The target is the transcriptional antiterminator Rof from Acidithiobacillus.

Target sequence: MASEPPYIPIGCALHSELELAAIQRRRVRLQLRDGRELRGIIADVWTEKGREYLRLRSEDGKEQVVDLAWMESVG

Starting nanobody, numbered sequentially along the chain: QVQLQESGGGLVQAGGSLRLSCAASGNTSSIRFTGWYRQAPGKERELVAGIRSGGGTDYADSVKGRFTISRDNAKNTVYLQMNSLKPEDTAVYYCAVNVDPRVIDYDDPDYWGQGTQVTVSS

Predicted starting complex, target first:
């Protein structure tokens, strides 16, 4: 079982859109590379040990942390 | 498969301190997040503090400044230092972990410990 997938950085446009959406507290739809769609407000975007993450808060009160390497798009 | 064993609970007077331990065994390299949760009688289980494998931490507002989560990788153990304890901190405290590298769902951990009782008397 792989302990850490290879880091594949997202493009500059997607990264900038995520950061702007976080600042604006805009509701987003996140499409992940595994086909999942997550909805909510991006509460934070940060880096840990060279990998980027976001914190997503959904309307039902769930909190999720997403590794940006698995992001496909944001709407 | 990950097994978790909590310890360190007990009875303490208000204003006192306790240190909880969560010892992990099994496939511990797969752990992406370890959280301490608590459940008081008649209430829903809530995340108290958590630590991600990269070292980042999160705390419930009700415990910020009083509780500290930390990790000893050599012992595969996560600690919760609880200071300035209040009667409302009385609960069963659970350790739980997420192993999904892509998305950490704080409300749906993959593995849980058995729990340890913390009782804070006035």
């Amino acid at each position: 079982m792989a302990s850490e997938p290879p880091y594949i950085p997202i493009g500059c446009a997607l990264h900038s859109e995520l950061e702007l959406a976080a600042i604006q507290r805009r509701r987003v739809r996140l499409q992940l590379r595994d086909g999942r769609e997550l909805r909510g407000i991006i509460a934070d975007v940060w880096t840990e040990k060279g990998r980027e993450y976001l914190r997503l808060r959904s309307e039902d009160g769930k909190e999720q942390v997403v590794d940006l390497a698995w992001m496909e798009s944001v709407g | 498969q990950v097994q978790l064993q909590e310890s360190g609970g007990g009875l303490v007077q208000a204003g006192g301190s306790l240190r909880l331990s969560c010892a992990a065994s099994g496939n511990t390299s797969s752990i992406r997040f370890t959280g301490w949760y608590r459940q008081a009688p008649g209430k829903e289980r809530e995340l108290v503090a958590g630590i991600r494998s990269g070292g980042g931490t999160d705390y419930a507002d009700s415990v910020k400044g009083r509780f500290t989560i930390s990790r000893d990788n050599a012992k595969n153990t996560v600690y919760l230092q609880m200071n300035s304890l209040k009667p409302e901190d009385t609960a069963v405290y659970y350790c739980a972990v997420n192993v999904d590298p892509r998305v950490i769902d704080y409300d749906d951990p993959d593995y849980w410990g058995q729990g340890t009782q913390v009782t804070v008397s006035s």

All structures and binding outcomes here are computed predictions, not measurements.

## Mutant 1: R52I

The R52I variant is predicted to be a worse binder than the starting design. In CDR2, R52 lies against target W46 and forms a salt bridge with target E48, although it is also near the positive target R55. Isoleucine cannot make that bridge, which may explain the loss, but the mutant has no reliable modelled pose. The starting sequence remains the working design.

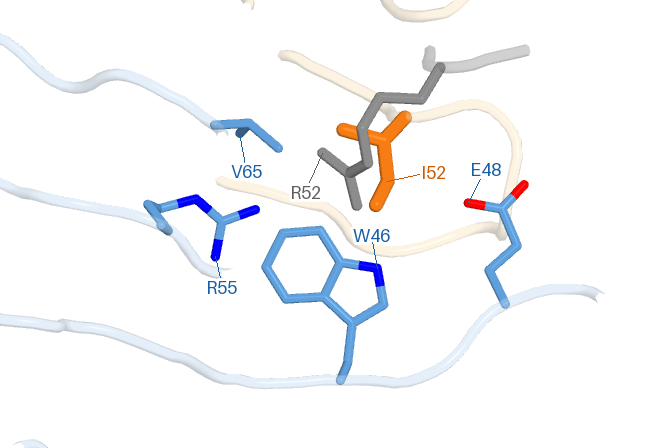
R52I with target W46, E48, R55 and V65, showing the old side chain in gray, the new one in orange and target residues in blue. These views use one predicted model apiece and draw its polar contacts as dashes; the description keeps to bonds found in a majority of the models.

## Mutant 2: R102I

Per the model, binding moves sharply upward after R102I. In CDR3, R102 rests on target W70 and shares a backbone hydrogen bond with target D67, but brings its positive charge close to target R36. I102 keeps both favorable contacts and adds packing against target D34. The gain plausibly comes from removing the repulsion while still covering the tryptophan. R102I joins the working design.

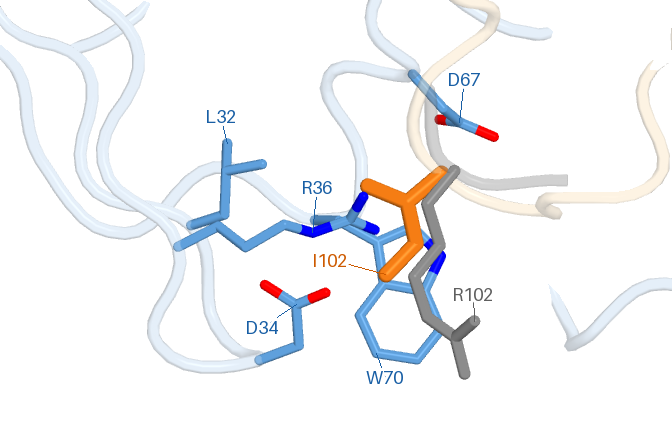
R102I with target L32, D34, R36, D67 and W70.

## Mutant 3: D58I

The D58I mutant looks like a step backward in the prediction. D58 in CDR2 forms a salt bridge with target R55, whereas I58 finds no lasting partner. Elsewhere, the backbone of binder G56 gains a hydrogen bond to target E48 and binder R52 is no longer near target R55, but binder Y106 loses its backbone bond to target E63. The losses appear to outweigh the gains, and D58 stays.

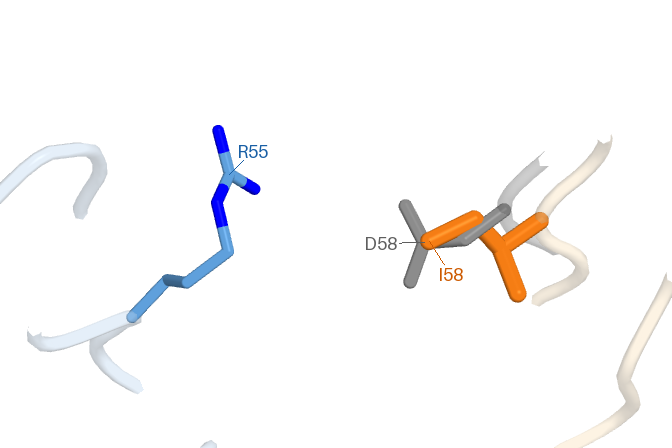
D58I with target R55.

## Mutant 4: V103F

The V103F variant is expected to associate with Rof far less readily than the working design. V103 in CDR3 nestles among target R36, L38, Q64 and V66. The model cannot place the mutant with confidence, so its contacts are unknown. A reasonable inference is that a site suited to a small branched side chain has no room for a phenyl ring. V103 is kept.

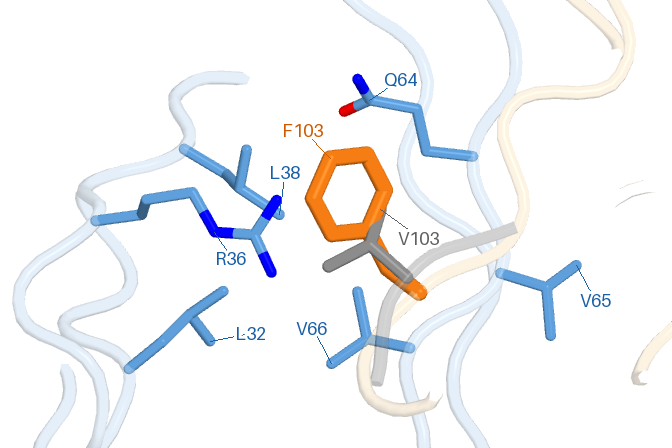
V103F with target L32, R36, L38, Q64, V65 and V66.

## Mutant 5: D105T and Y106R

The prediction places D105T with Y106R far below the working design. In CDR3, D105 touches target Q64, while Y106 lies against target E63 and V65 and bonds backbone to backbone with E63. No dependable pose emerges for the mutant. Arginine may be a poor substitute for an aromatic ring beside a valine, but this pair cannot show which mutation is responsible. Neither is carried forward.

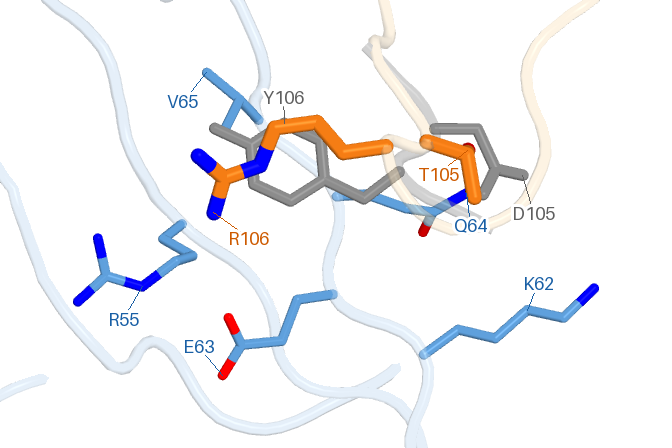
D105T and Y106R with target R55, K62, E63, Q64 and V65.

## Mutant 6: R52F

R52F is flagged by the model as probably much looser than the working design. Binder R52 now both packs against target E48 and pairs with its charge. Phenylalanine offers a broad hydrophobic face but no positive charge, and the mutant's position on Rof is uncertain. Aromatic bulk does not seem to replace the salt bridge, so R52 stays.

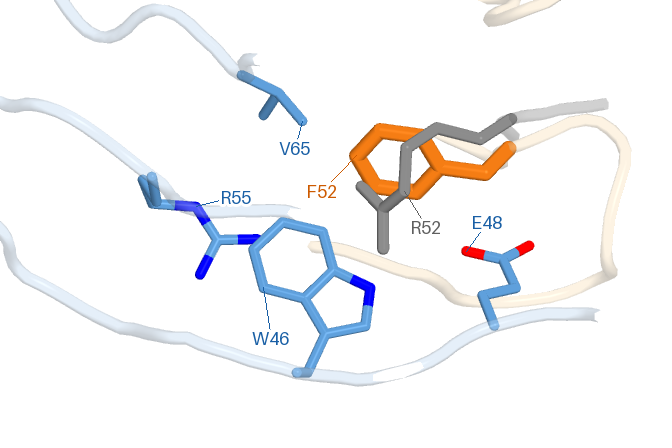
R52F with target W46, E48, R55 and V65.

## Mutant 7: D105F and Y106W

The variant with D105F and Y106W looks like a much worse binder in the model. The original CDR3 residues cover the target strand at E63, Q64 and V65, and no trustworthy arrangement is found for their replacements. Two enlarged side chains may keep the loop from lying along that strand, though their effects cannot be separated. Both mutations are dropped.

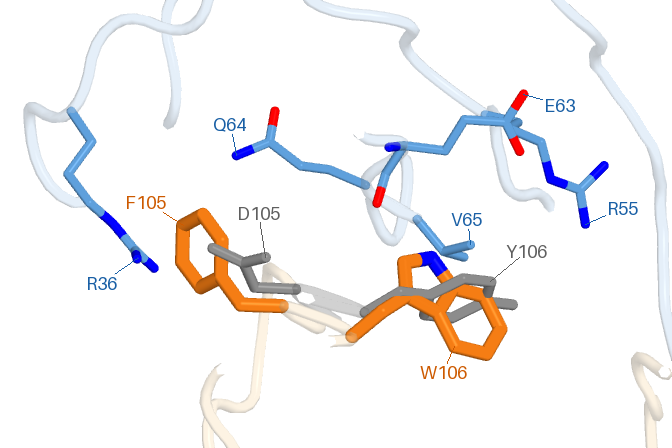
D105F and Y106W with target R36, R55, E63, Q64 and V65.

## Mutant 8: R52L

Modelled binding falls steeply after R52L, relative to the working design. Leucine can mimic the nonpolar stem of arginine, but not the charged tip that meets target E48. As with isoleucine and phenylalanine here, the complex cannot be modelled reliably. All three results suggest that the salt bridge is worth more than relief from the like charge of target R55. R52 is retained.

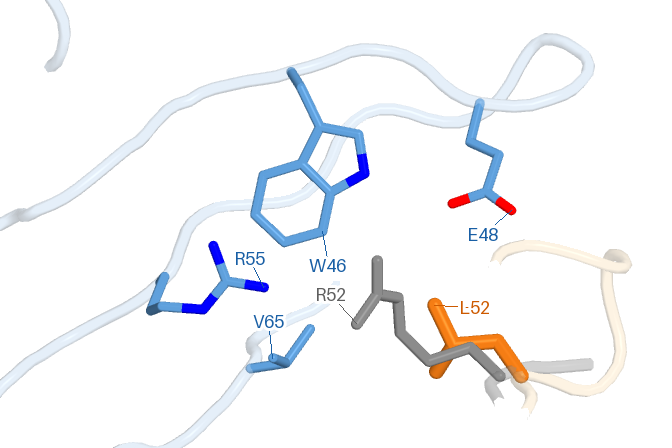
R52L with target W46, E48, R55 and V65.

## Mutant 9: I102Y

In the prediction, the I102Y mutant looks like a wash. Tyrosine preserves this CDR3 position's contact with target W70 and its backbone bond to target D67, while trading packing on target D34 for packing on D67. The site apparently accepts uncharged side chains of quite different shapes, which fits the idea that charge is arginine's drawback here. The working design keeps I102.

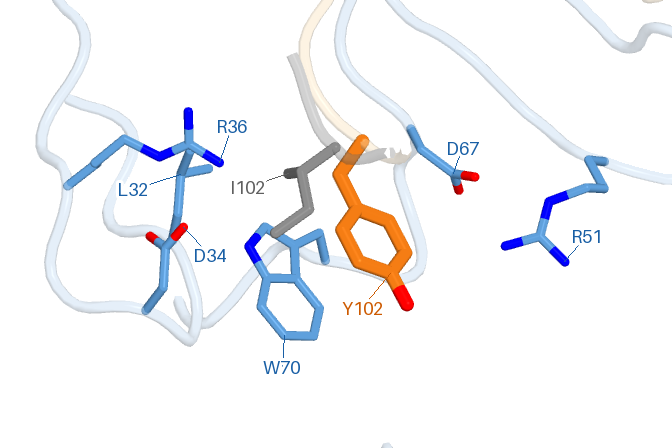
I102Y with target L32, D34, R36, R51, D67 and W70.

## Mutant 10: I104Y

Rof is predicted to bind the I104Y variant far less readily than the working design. I104 in CDR3 touches target V65 and pairs with it through a backbone hydrogen bond. The mutant yields no convincing pose. Beta-branched isoleucine favors an extended backbone, so the longer tyrosine may disturb this strand-like pairing or simply fail to fit. I104 stays.

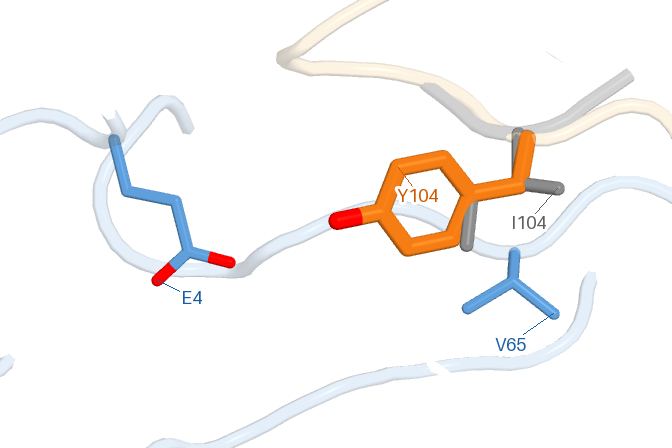
I104Y with target E4 and V65.

## Mutant 11: R52K

The calculation puts R52K below the working design. Lysine keeps the salt bridge to target E48, but packs against target Y53 instead of E48. Binder S53 gains a hydrogen bond to target E4, and the backbone of binder T57 gains one to target E48.

However, binder R32 comes near the like-charged target R51, binder V103 loses contact with target R36 and V66, and binder Y106 loses its backbone bond to target E63. Positive charge alone seems insufficient, and arginine's reach and shape may help seat the whole nanobody. R52 is kept.

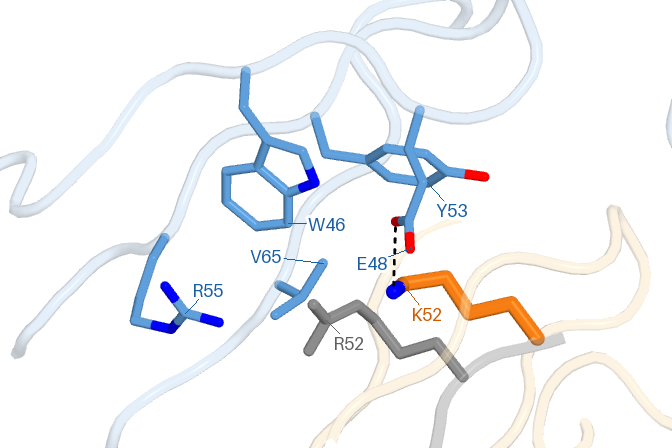
R52K with target W46, E48, Y53, R55 and V65.

## Mutant 12: G54F and V103F

The model flags G54F with V103F as probably far looser than the working design. G54 in CDR2 only grazes target E48 and K49, while binder V103 fits among target R36, L38, Q64 and V66. The mutant's binding mode is unresolved. V103F alone already gives a large predicted loss, so little can be concluded about G54F except that it provides no rescue. Neither is adopted.

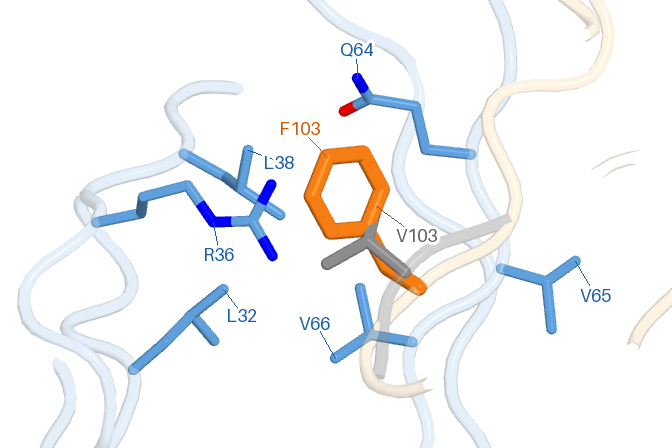
V103F with target L32, R36, L38, Q64, V65 and V66.

## Mutant 13: D107Q

The D107Q variant is predicted to be a better binder than the working design. At this CDR3 position, both residues lie against target K62 and hydrogen-bond to the backbone of target E63, so the contacts do not explain the gain. One possibility is that neutral glutamine makes the bond without bringing a negative charge near that glutamate. D107Q joins R102I in the working design.

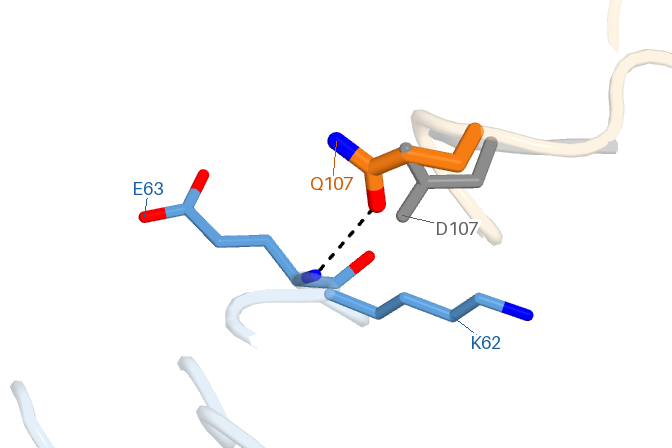
D107Q with target K62 and E63.

## Mutant 14: G56E and Q107Y

Per the model, binding moves sharply downward after G56E and Q107Y. G56 in CDR2 just brushes target E48. Its replacement gains a hydrogen bond to target W46, but presses a negative charge against E48. In CDR3, Y107 still touches target K62 but lacks glutamine's bond to the backbone of target E63. The repulsion, the lost bond or both could be responsible, and neither mutation is kept.

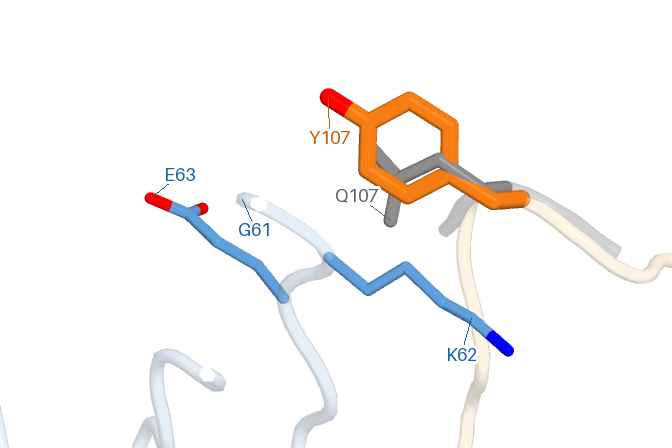
Q107Y with target G61, K62 and E63.

## Mutant 15: V99L and D105T

The mutant with V99L and D105T looks like an improvement in predicted binding. Both sit in CDR3, where neither valine nor leucine at position 99 makes a consistent target contact. Binder D105 only rests against target Q64, whereas T105 also hydrogen-bonds to it and reaches target K62.

The new contacts make threonine a plausible contributor, but leucine could act through loop shape, so the credit belongs to the pair. The result also casts suspicion on Y106R in mutant 5, although the surrounding sequence differs. Both V99L and D105T enter the working design.

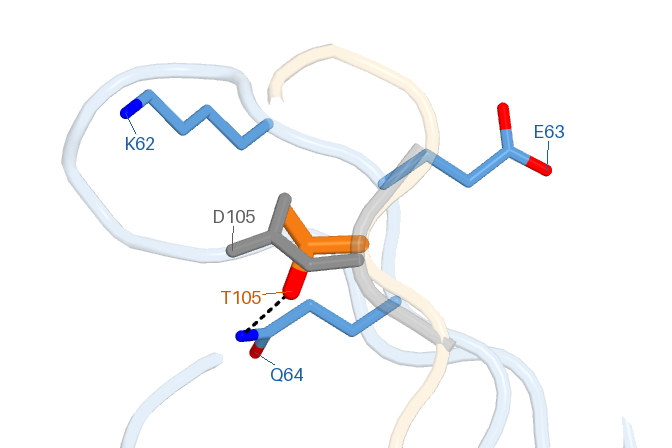
D105T with target K62, E63 and Q64.

## Mutant 16: S53R

The S53R variant is expected to associate with Rof about as readily as the working design. Although this CDR2 position adjoins binder R52, neither serine nor arginine engages the target steadily. That probably explains why so large a change in size and charge has little effect. S53 stays.

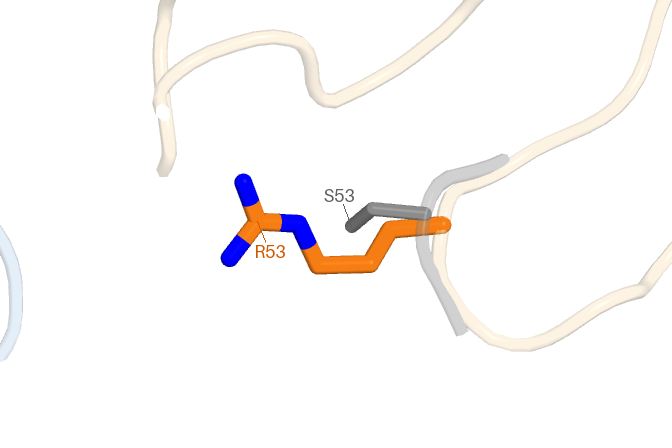
S53R, with no target residue close enough to be drawn.

## Mutant 17: S29D and S53R

In predicted binding, S29D with S53R is probably indistinguishable from the working design. S29 in CDR1 makes glancing contact with target A2, and D29 leans on target M1 instead. Binder R53 again has no stable partner. Chain ends are often flexible, so contact with the target's N terminus may be worth little. Neither mutation is carried forward.

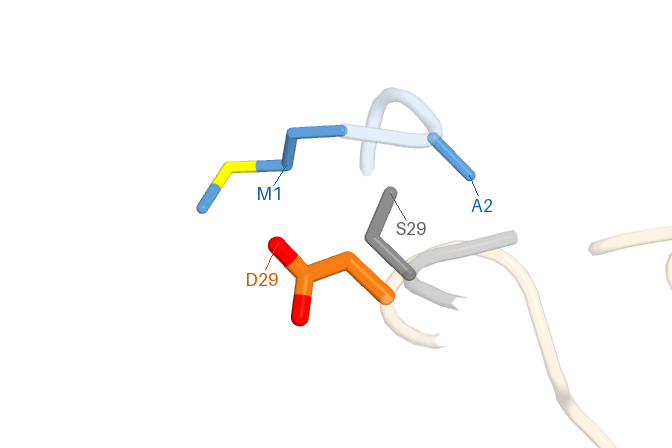
S29D with target M1 and A2.

## The final design

The best design overall carries V99L, R102I, D105T and D107Q, all in CDR3. It is predicted to bind far better than the starting nanobody, and its interface is modelled with confidence.

Final sequence: QVQLQESGGGLVQAGGSLRLSCAASGNTSSIRFTGWYRQAPGKERELVAGIRSGGGTDYADSVKGRFTISRDNAKNTVYLQMNSLKPEDTAVYYCAVNLDPIVITYQDPDYWGQGTQVTVSS

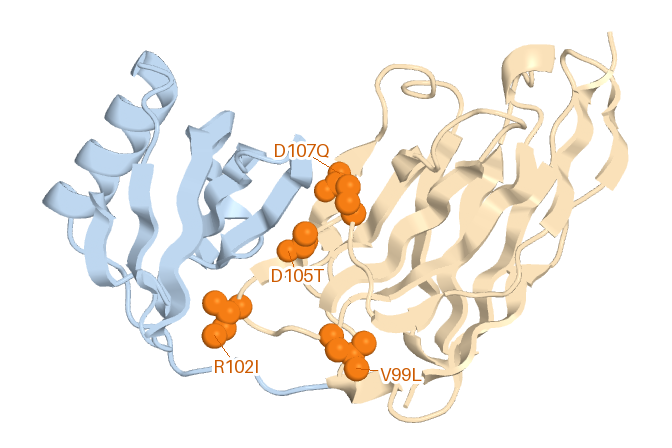
The whole final complex, with the target in pale blue, the binder in pale orange and the side chains that differ from the start as orange spheres.

## What Rof wants from a binder

The predictions favor a CDR3 that runs along the target strand from K62 to D67. Binder I102, I104 and Y106 make backbone hydrogen bonds with target D67, V65 and E63, respectively. Position 102 does well with an uncharged side chain, isoleucine or tyrosine, against target W70. Compact, branched residues are favored next to it, with valine at 103 and isoleucine at 104.

Further along, neutral hydrogen-bonding side chains suit the site: glutamine at 107, and threonine at 105 when accompanied by leucine at 99. Salt bridges flank this stretch, from binder D100 to target R36 and from binder D108 to target K62, though neither is tested by mutation. In CDR2, the predictions favor arginine at 52 facing target E48 and aspartate at 58 facing target R55.

They disfavor arginine at 102, aromatic rings at 103 or 104, hydrophobic replacements for either CDR2 salt bridge, and even lysine at 52. Replacing binder Y106, or introducing D105F, G56E or Q107Y, also looks risky, though that evidence comes only from paired mutations.